# Side-chain preferences of a minibinder against a Dyadobacter lipocalin-like protein

The starting design is a helical minibinder of 68 residues, modelled against the strands and adjoining loops of a lipocalin-like domain-containing protein from Dyadobacter. All structures and binding outcomes described here are computed, not measured.

Target sequence: MKKYLIVMLFAAFFMSCSDDSEPDADLTKTFVGNWKGAVKVEKGYNYGTDWAISKVNDNTLKIVSTYNFVATDPKLTSETKVTTIENVPLTRTATNTIILTTTDNIVIPNDTLETKGTGTIIDNVLSITSSAKSKKTGAVTTPPIIRFTRQ

Starting design: SDEELARLLEKIIERINDAESEEEIKELVKSAPPEVKKPLIKLMKRLVEFMDPEDREFVIELLPELEQ

Modelled complex:
């Protein structure tokens, strides 16, 4: 008797909490927008990255990344680099978290850096964990986590 | 001269990678011809965000010396 009653309560609870009629097929909604990366303040320079994220389809983004390396001393010079990352996949985990995955190649003289990133949004903060691998040497570096705030 | 510039950049990057000290790296970069130094400075600025903290600190301290 008690087992059956407990099962009945469980079933009723799930039916009452049915805010889940169907998972939203569009994974992009929380990601789309303008994101400002943390600015690192150094002596003579400030630098950081901004992302403009747009929807390609329900599980795919486009990212326009703007890197600014800004001189704060008039004797020094600034650098800006804009990079477009096409077809950035989104996947939903079993715990209903949406994960952004990036891959990109940075071509430099005498090498290519293969970069990978994974990102999630928590409380309007997009956090990117990344790594970079030298194709020439196979060496792997792990930059600090990059945090973006929604604008 | 663009092909020659690319070869010079490749050479200096290899010497930087083989360097045994920060002072050796500073001397290599400071002694580079202006036409090699300029693109090298740009490259260093672009790569800062991918560097570990020690390399980043070294590069941030070096960049103002190269631009003066």
């Amino acid at each position: 008797m008690k087992k059956y009653l407990i099962v009945m309560l469980f079933a009723a609870f799930f039916m009452s909490c049915s805010d889940d009629s169907e998972p939203d097929a569009d994974l992009t909604k929380t990601f789309v927008g303008n994101w400002k990366g943390a600015v690192k303040v150094e002596k003579g320079y400030n630098y950081g990255t901004d992302w403009a994220i747009s929807k390609v389809n329900d599980n795919t983004l486009k990212i326009v990344s703007t890197y600014n390396f800004v001189a704060t001393d008039p004797k020094l010079t600034s650098e800006t680099k804009v990079t477009t990352i096409e077809n950035v996949p989104l996947t939903r985990t079993a715990t209903n978290t949406i994960i952004l995955t990036t891959t990109d190649n940075i071509v430099i003289p005498n090498d290519t850096l293969e970069t990978k990133g994974t990102g999630t949004i928590i409380d309007n903060v997009l956090s990117i964990t990344s790594s970079a691998k030298s194709k020439k040497t196979g060496a792997v570096t792990t930059p600090p986590i990059i945090r973006f705030t929604r604008q | 001269s663009d092909e020659e510039l690319a070869r010079l950049l490749e050479k200096i990057i290899e010497r930087i990678n083989d360097a045994e000290s920060e002072e050796e790296i500073k001397e290599l970069v400071k002694s580079a011809p202006p036409e090699v130094k300029k693109p090298l400075i740009k490259l260093m600025k672009r790569l800062v965000e991918f560097m570990d903290p020690e390399d980043r600190e070294f590069v941030i301290e070096l960049l103002p010396e190269l631009e003066q």

Helix 3 of the binder lies across the middle of the site. Its L43 and L47 rest against target I108, V48 against target Y47 and F69, and F50 against target I106 and T115. On the same helix, K45 hydrogen-bonds to target T77, R46 forms a salt bridge with target E79, and E49 hydrogen-bonds to target T49.

Helix 4 sets I60, L63 and P64 around the target's aromatic pair, Y45 and F69, with R56 reaching target P144 and E67 hydrogen-bonding to target Y45 and T77. Helix 1 meets the target's P109–N110 loop through E10, I13 and E14. Each variant carries a swap in the binder and is compared with the best design so far, initially the starting design.

## The aromatic patch and its flanking loops

For L63Y, in helix 4, the predicted verdict is a severely impaired binder. The original leucine lies against target Y45 and F69, whereas the tyrosine variant cannot be placed reliably on the target. An aromatic ring might seem a natural partner for this pair, but tyrosine is longer and more rigid than leucine and probably does not fit the space.

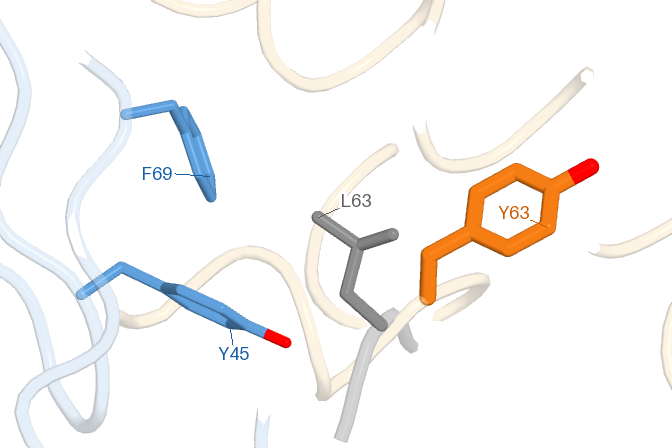
L63Y is overlaid on the earlier design's pose, with the old side chain in gray, the new one in orange and target Y45 and F69 in blue. Throughout, dashed lines are the polar contacts of just the one model drawn; the text counts only contacts that most of the models share.

The I13V variant's predicted grip on the target is about as tight as before. Valine, one carbon smaller than isoleucine, preserves this helix 1 contact with target P109. Elsewhere, binder E49 loses its hydrogen bond to target T49, and binder R56 leaves target P144 and comes near the like charge of target K40, without evident net cost. The swap is not kept.

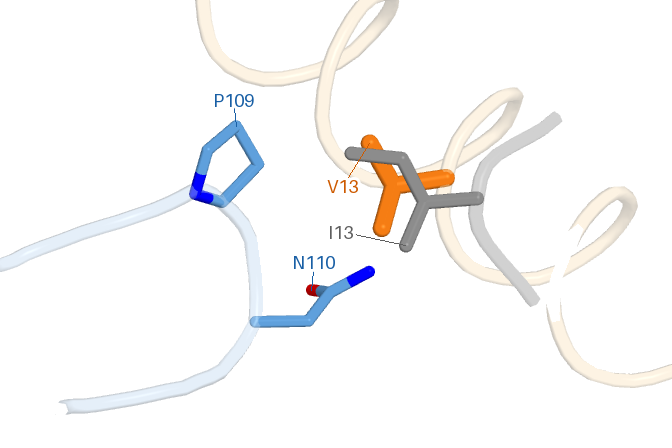
I13V is shown beside target P109 and N110.

Built from the best design so far, K45L is predicted to be much the weaker binder. The helix 3 lysine runs alongside target F69 and E79 and hydrogen-bonds to both the side chain and backbone of target T77, while its own backbone bonds to target Y67. With leucine, no dependable binding arrangement emerges. Leucine retains hydrocarbon bulk but lacks lysine's reach and amino group, suggesting that the bonds to target T77 matter.

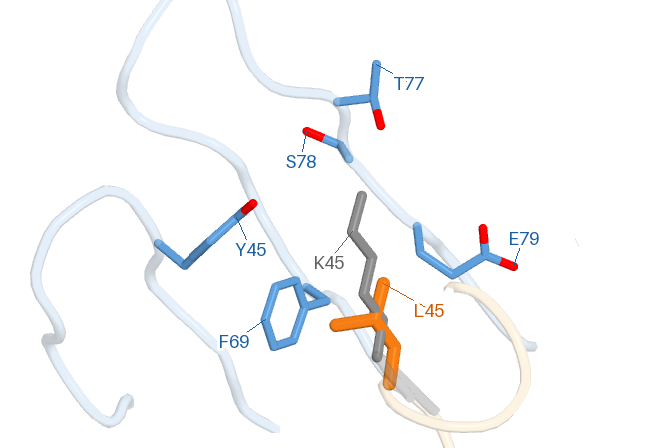
K45L is overlaid on the earlier pose among target Y45, F69, T77, S78 and E79.

The calculations indicate that E67W strongly disfavors complex formation. Near the end of helix 4, the glutamate lies against target L76 and hydrogen-bonds to target Y45 and to the side chain and backbone of target T77. The tryptophan variant has no well-defined placement, plausibly because a bulky indole cannot accept hydrogen bonds as a carboxylate does.

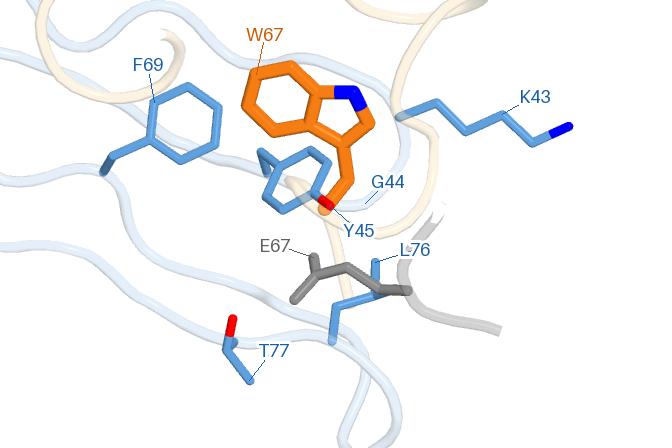
E67W is overlaid on the earlier pose near target Y45, F69, L76 and T77.

## Helix 4 along the target's strands

The computed verdict on R56K is an impaired binder. Arginine rests against target P144, while lysine gives up that contact and hydrogen-bonds to target Y47. Since the charge is unchanged, shape may be responsible, with the flat guanidinium group suiting the proline ring better. The explanation is incomplete, however, because I13V loses the same contact without penalty.

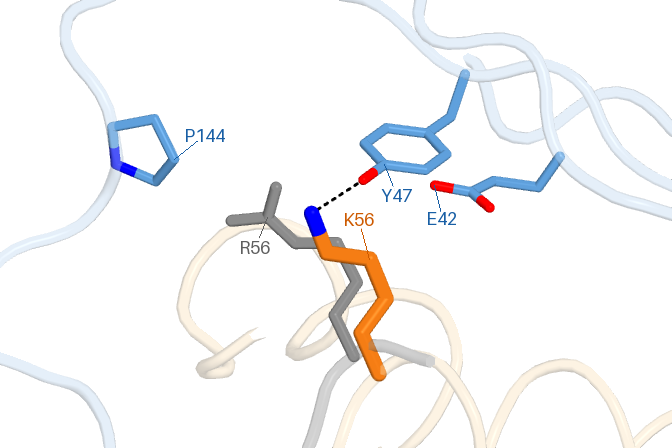
R56K is shown with target E42, Y47 and P144.

The I60H variant's modelled grip is far looser than before. Isoleucine contacts target E42 and F69, and with histidine the binder's position becomes uncertain. A flat, polar imidazole is probably a poor substitute for a branched hydrocarbon beside the target's phenylalanine.

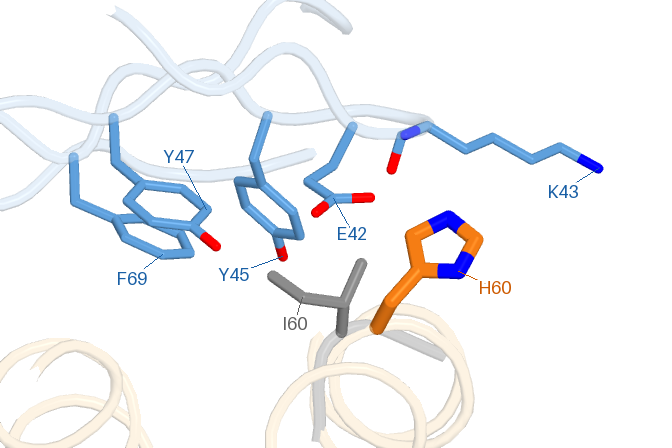
I60H is overlaid on the earlier pose beside target E42, Y45, Y47 and F69.

## Helix 3 beside the target's E79

R46A, made from the best design so far, is expected to be the weaker binder. Arginine forms a salt bridge with target E79, although it also sits near the positive charge of target K81. Alanine only grazes target Y67, and binder R56 loses its contact with target P144. Any relief from charge repulsion apparently fails to repay the loss of the salt bridge and most of the side chain.

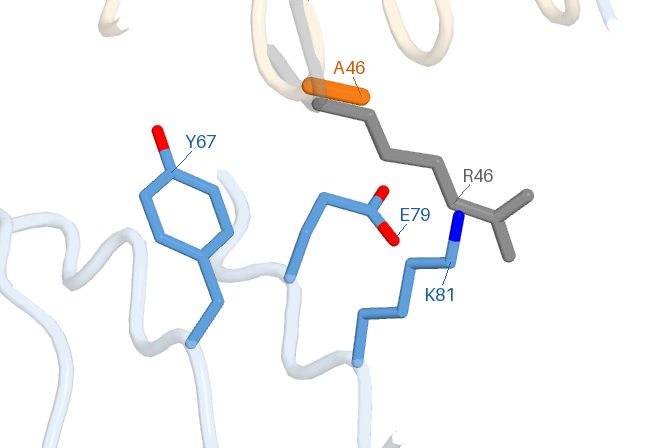
R46A is shown with target Y67, E79 and K81.

According to the calculations, K45R disfavors complex formation. Arginine keeps the backbone hydrogen bond to target Y67 and the contact with target F69, and gains a salt bridge with target E79. However, it touches target T77 without hydrogen-bonding to it. The binder also shifts, separating its L43, F50 and R56 from target I108, I106 and P144, respectively. Positive charge alone thus seems insufficient, and the geometry of lysine's tip probably matters.

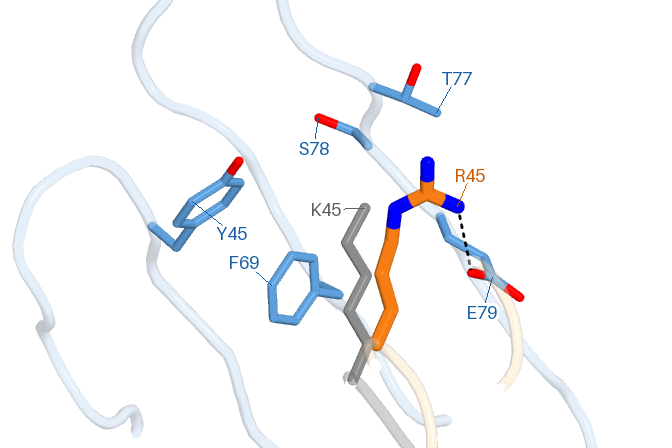
K45R is shown among target Y45, F69, T77, S78 and E79.

For K45W, the predicted verdict is a greatly impaired binder. No reliable complex emerges from which to read new contacts. As the leucine and arginine results also suggest, the position appears to need a slender chain that delivers an amino group to target T77, which a broad indole cannot do.

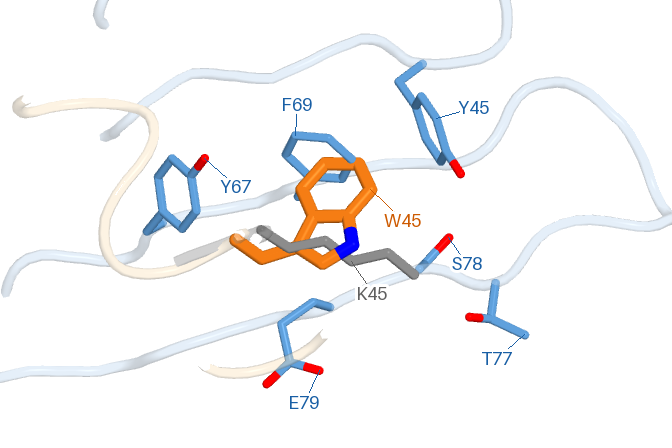
K45W is overlaid on the earlier pose near target Y45, Y67, F69, T77 and E79.

## The helix 1 edge and the central surface

The E10D variant's computed grip is essentially no tighter or looser than before. Like glutamate, the shorter aspartate lies against target N110, and it adds a backbone hydrogen bond to that residue. Meanwhile, binder R56 approaches the like charge of target K40. Either acidic residue seems acceptable at this edge, and the starting design is retained.

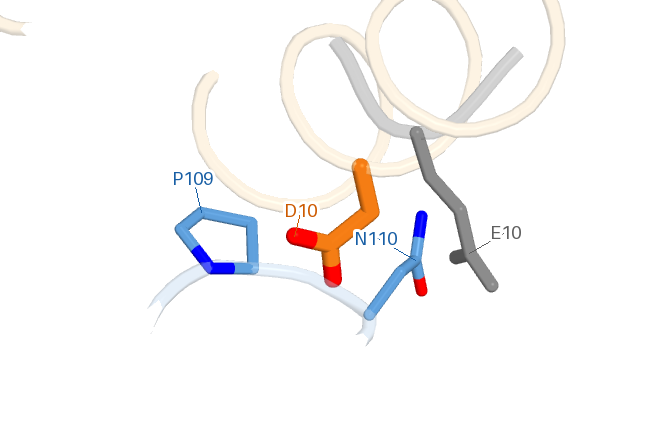
E10D is shown beside target P109 and N110.

Built from the best design so far, R46L is predicted to be the stronger binder. Leucine gives up the salt bridge with target E79, but removes the positive charge near target K81 and settles against target Y67 and K81. Alanine also removes that charge yet fares worse than arginine, so the gain probably depends on nonpolar bulk against the tyrosine ring and the lysine's hydrocarbon stem. R46L is carried forward.

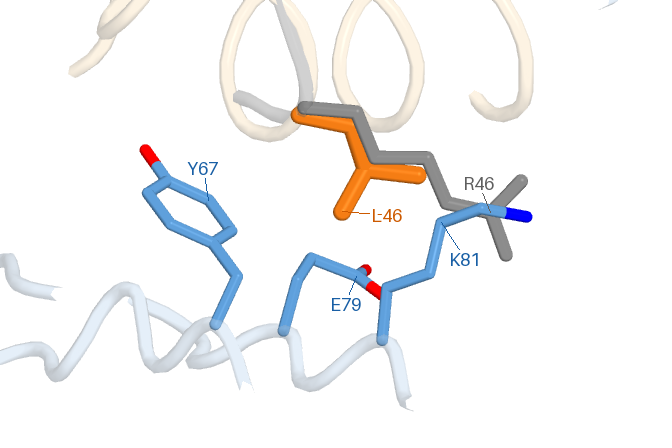
R46L is shown with target Y67, E79 and K81.

On this new background, the calculations indicate that L63I disfavors complex formation. Leucine touches both Y45 and F69 of the target, whereas isoleucine reaches only the tyrosine. The two side chains are equal in size but branch at different carbons. Taken with L63Y, this suggests that the aromatic pair selects for shape as well as hydrophobicity.

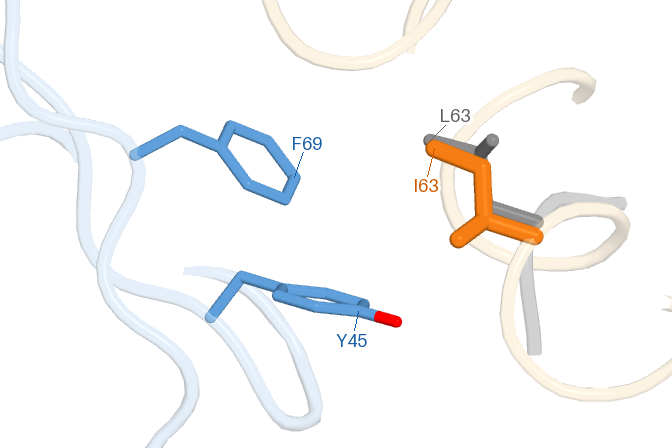
L63I is shown against target Y45 and F69.

For I13V, now combined with R46L, the modelled verdict is an equivalent binder. Valine preserves the contact with target P109 and also touches target I6, with no evident benefit. The position seems indifferent to this small change in size, and isoleucine stays.

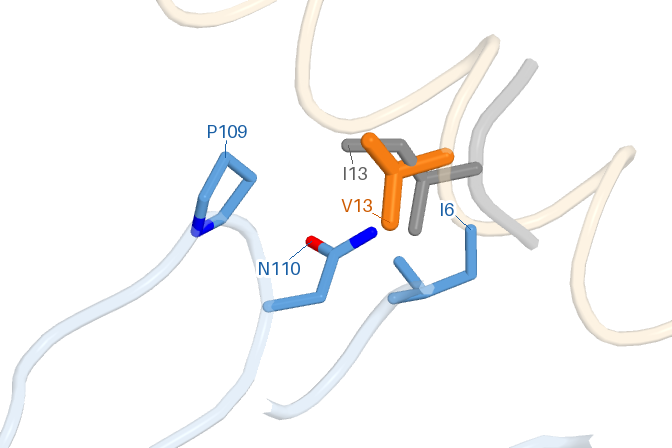
I13V is shown with target I6, P109 and N110.

The K45H variant's predicted grip is much looser than that of the best design so far. The binder cannot be positioned with any certainty. Histidine can form hydrogen bonds, but it is shorter than lysine and mostly uncharged at neutral pH, so it probably cannot extend past target F69 to engage target T77 in the same way.

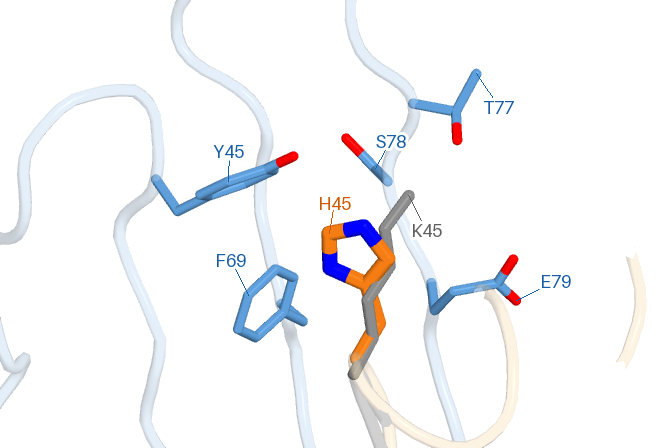
K45H is overlaid on the earlier pose among target Y45, F69, T77, S78 and E79.

E10F, derived from the best design so far, is computed to be the weaker binder. Glutamate contacts target N110, while phenylalanine lies against target P109 instead and the binder shifts. Given that aspartate is tolerated, this loop appears to suit an acidic side chain better than a large nonpolar ring.

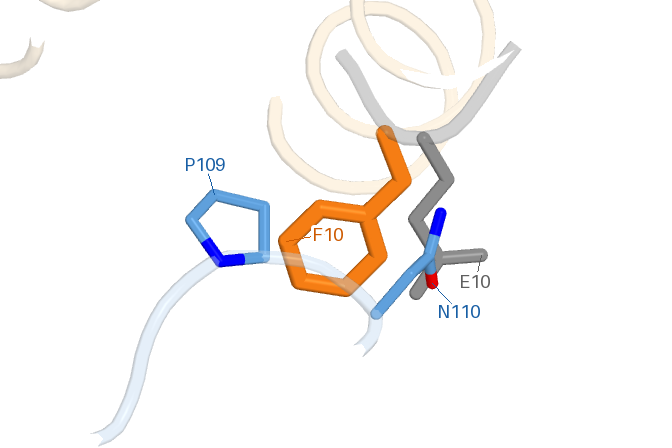
E10F is shown beside target P109 and N110.

## The periphery of helices 3 and 4

In the calculations, E67V strongly disfavors complex formation. Valine's side chain cannot reproduce glutamate's hydrogen bonds to target Y45 and T77, and the variant finds no convincing placement. Because a small replacement and a large one both fare so poorly, loss of the carboxylate is a likelier cause than crowding alone.

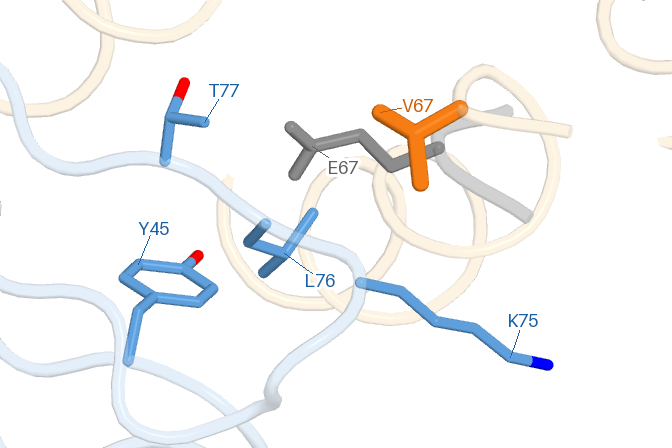
E67V is shown with target Y45, K75, L76 and T77.

The predicted verdict on L40W is an equivalent binder. Neither leucine nor tryptophan makes a persistent target contact from this helix 3 position. In helix 1, binder E10 gains a hydrogen bond to target N110 as binder E14 loses its own. The added bulk seems to offer the interface nothing, and the swap is not kept.

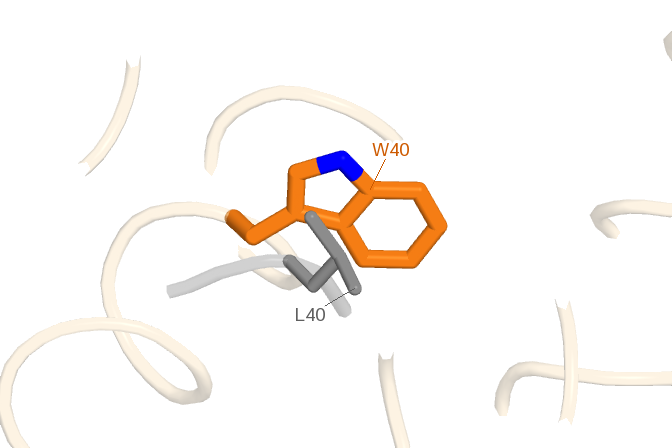
L40W is shown with no target residue near enough to be drawn.

The P53E variant's predicted grip is far tighter than before. The helix 4 proline has no sustained contact with the target, and glutamate only brushes target P144. Elsewhere, binder K45 gains contact with target Y45 and binder F50 with target L113 and T115, while binder P64 loses contact with target L76. The glutamate's own contact does not explain so large a gain. Replacing a rigid proline may let the backbone adjust and seat helix 3 more closely. P53E is carried forward alongside R46L.

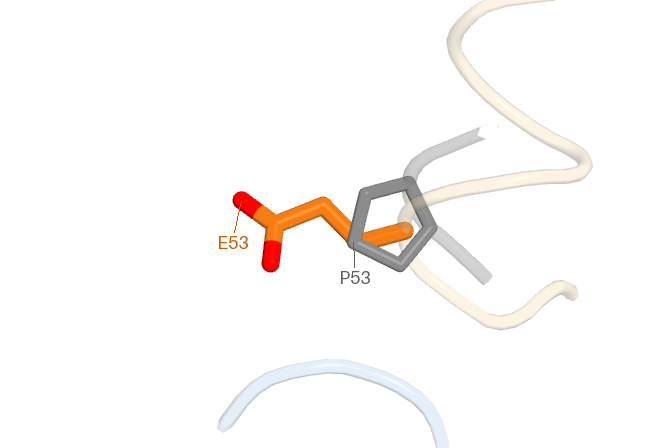
P53E is shown with no target residue close enough to appear.

Built from the R46L+P53E design, R56Q is predicted to be neither appreciably stronger nor weaker. Glutamine preserves the contact with target P144. Binder D52 gains a contact with target T141 and a hydrogen bond to the backbone of target T142, while binder V48 loses contact with target F69. Positive charge appears dispensable here, and a flat-ended side chain may suit the proline better than lysine does, although lysine was assessed on a different background. The swap is not kept.

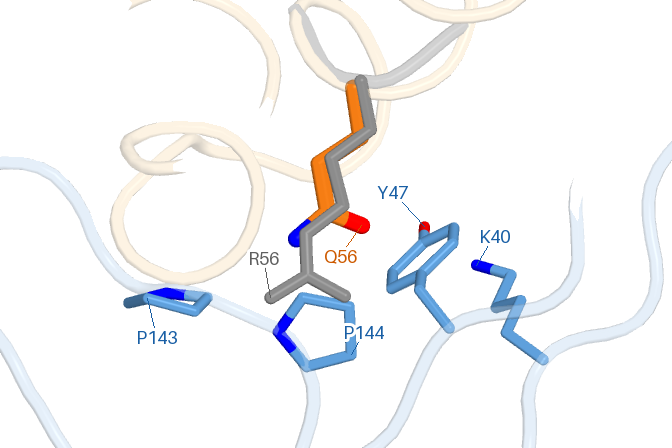
R56Q is shown with target K40, Y47, P143 and P144.

## The interface as a whole

The best design overall is R46L+P53E. It is predicted to bind far better than the starting design, and its interface is modelled with confidence.

Final design: SDEELARLLEKIIERINDAESEEEIKELVKSAPPEVKKPLIKLMKLLVEFMDEEDREFVIELLPELEQ

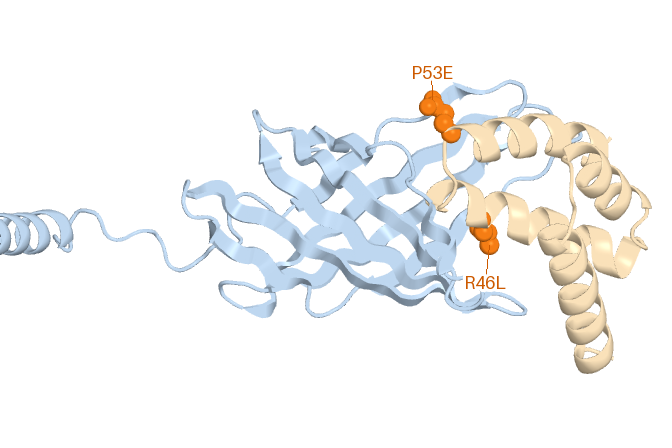
The final complex is shown with the target in pale blue, the binder in pale orange and the side chains changed by R46L+P53E as orange spheres.

The predictions favor a binder that combines precise hydrogen bonding to target T77 with close aliphatic contact around target Y45 and F69. Binder K45 and E67 supply the hydrogen bonds, and binder I60 and L63 supply the nonpolar fit. Every replacement tried at these positions weakens predicted binding, even the conservative K45R and L63I. Binder L43, L47, V48 and F50 extend the hydrophobic surface in the model, although no swap tests their importance.

At binder position 46, the predictions favor leucine against target Y67 and K81 over either a salt-bridging arginine or a small alanine. At position 53 they favor glutamate over proline, possibly through an indirect effect on how the helices sit. The binder's edges are more permissive, accepting glutamate or aspartate at 10, isoleucine or valine at 13, leucine or tryptophan at 40, and arginine or glutamine at 56. The changes to avoid are rings at binder positions 10, 45, 60, 63 and 67, lysine at 56, and any swap that removes the amino group of binder K45 or the carboxylate of binder E67.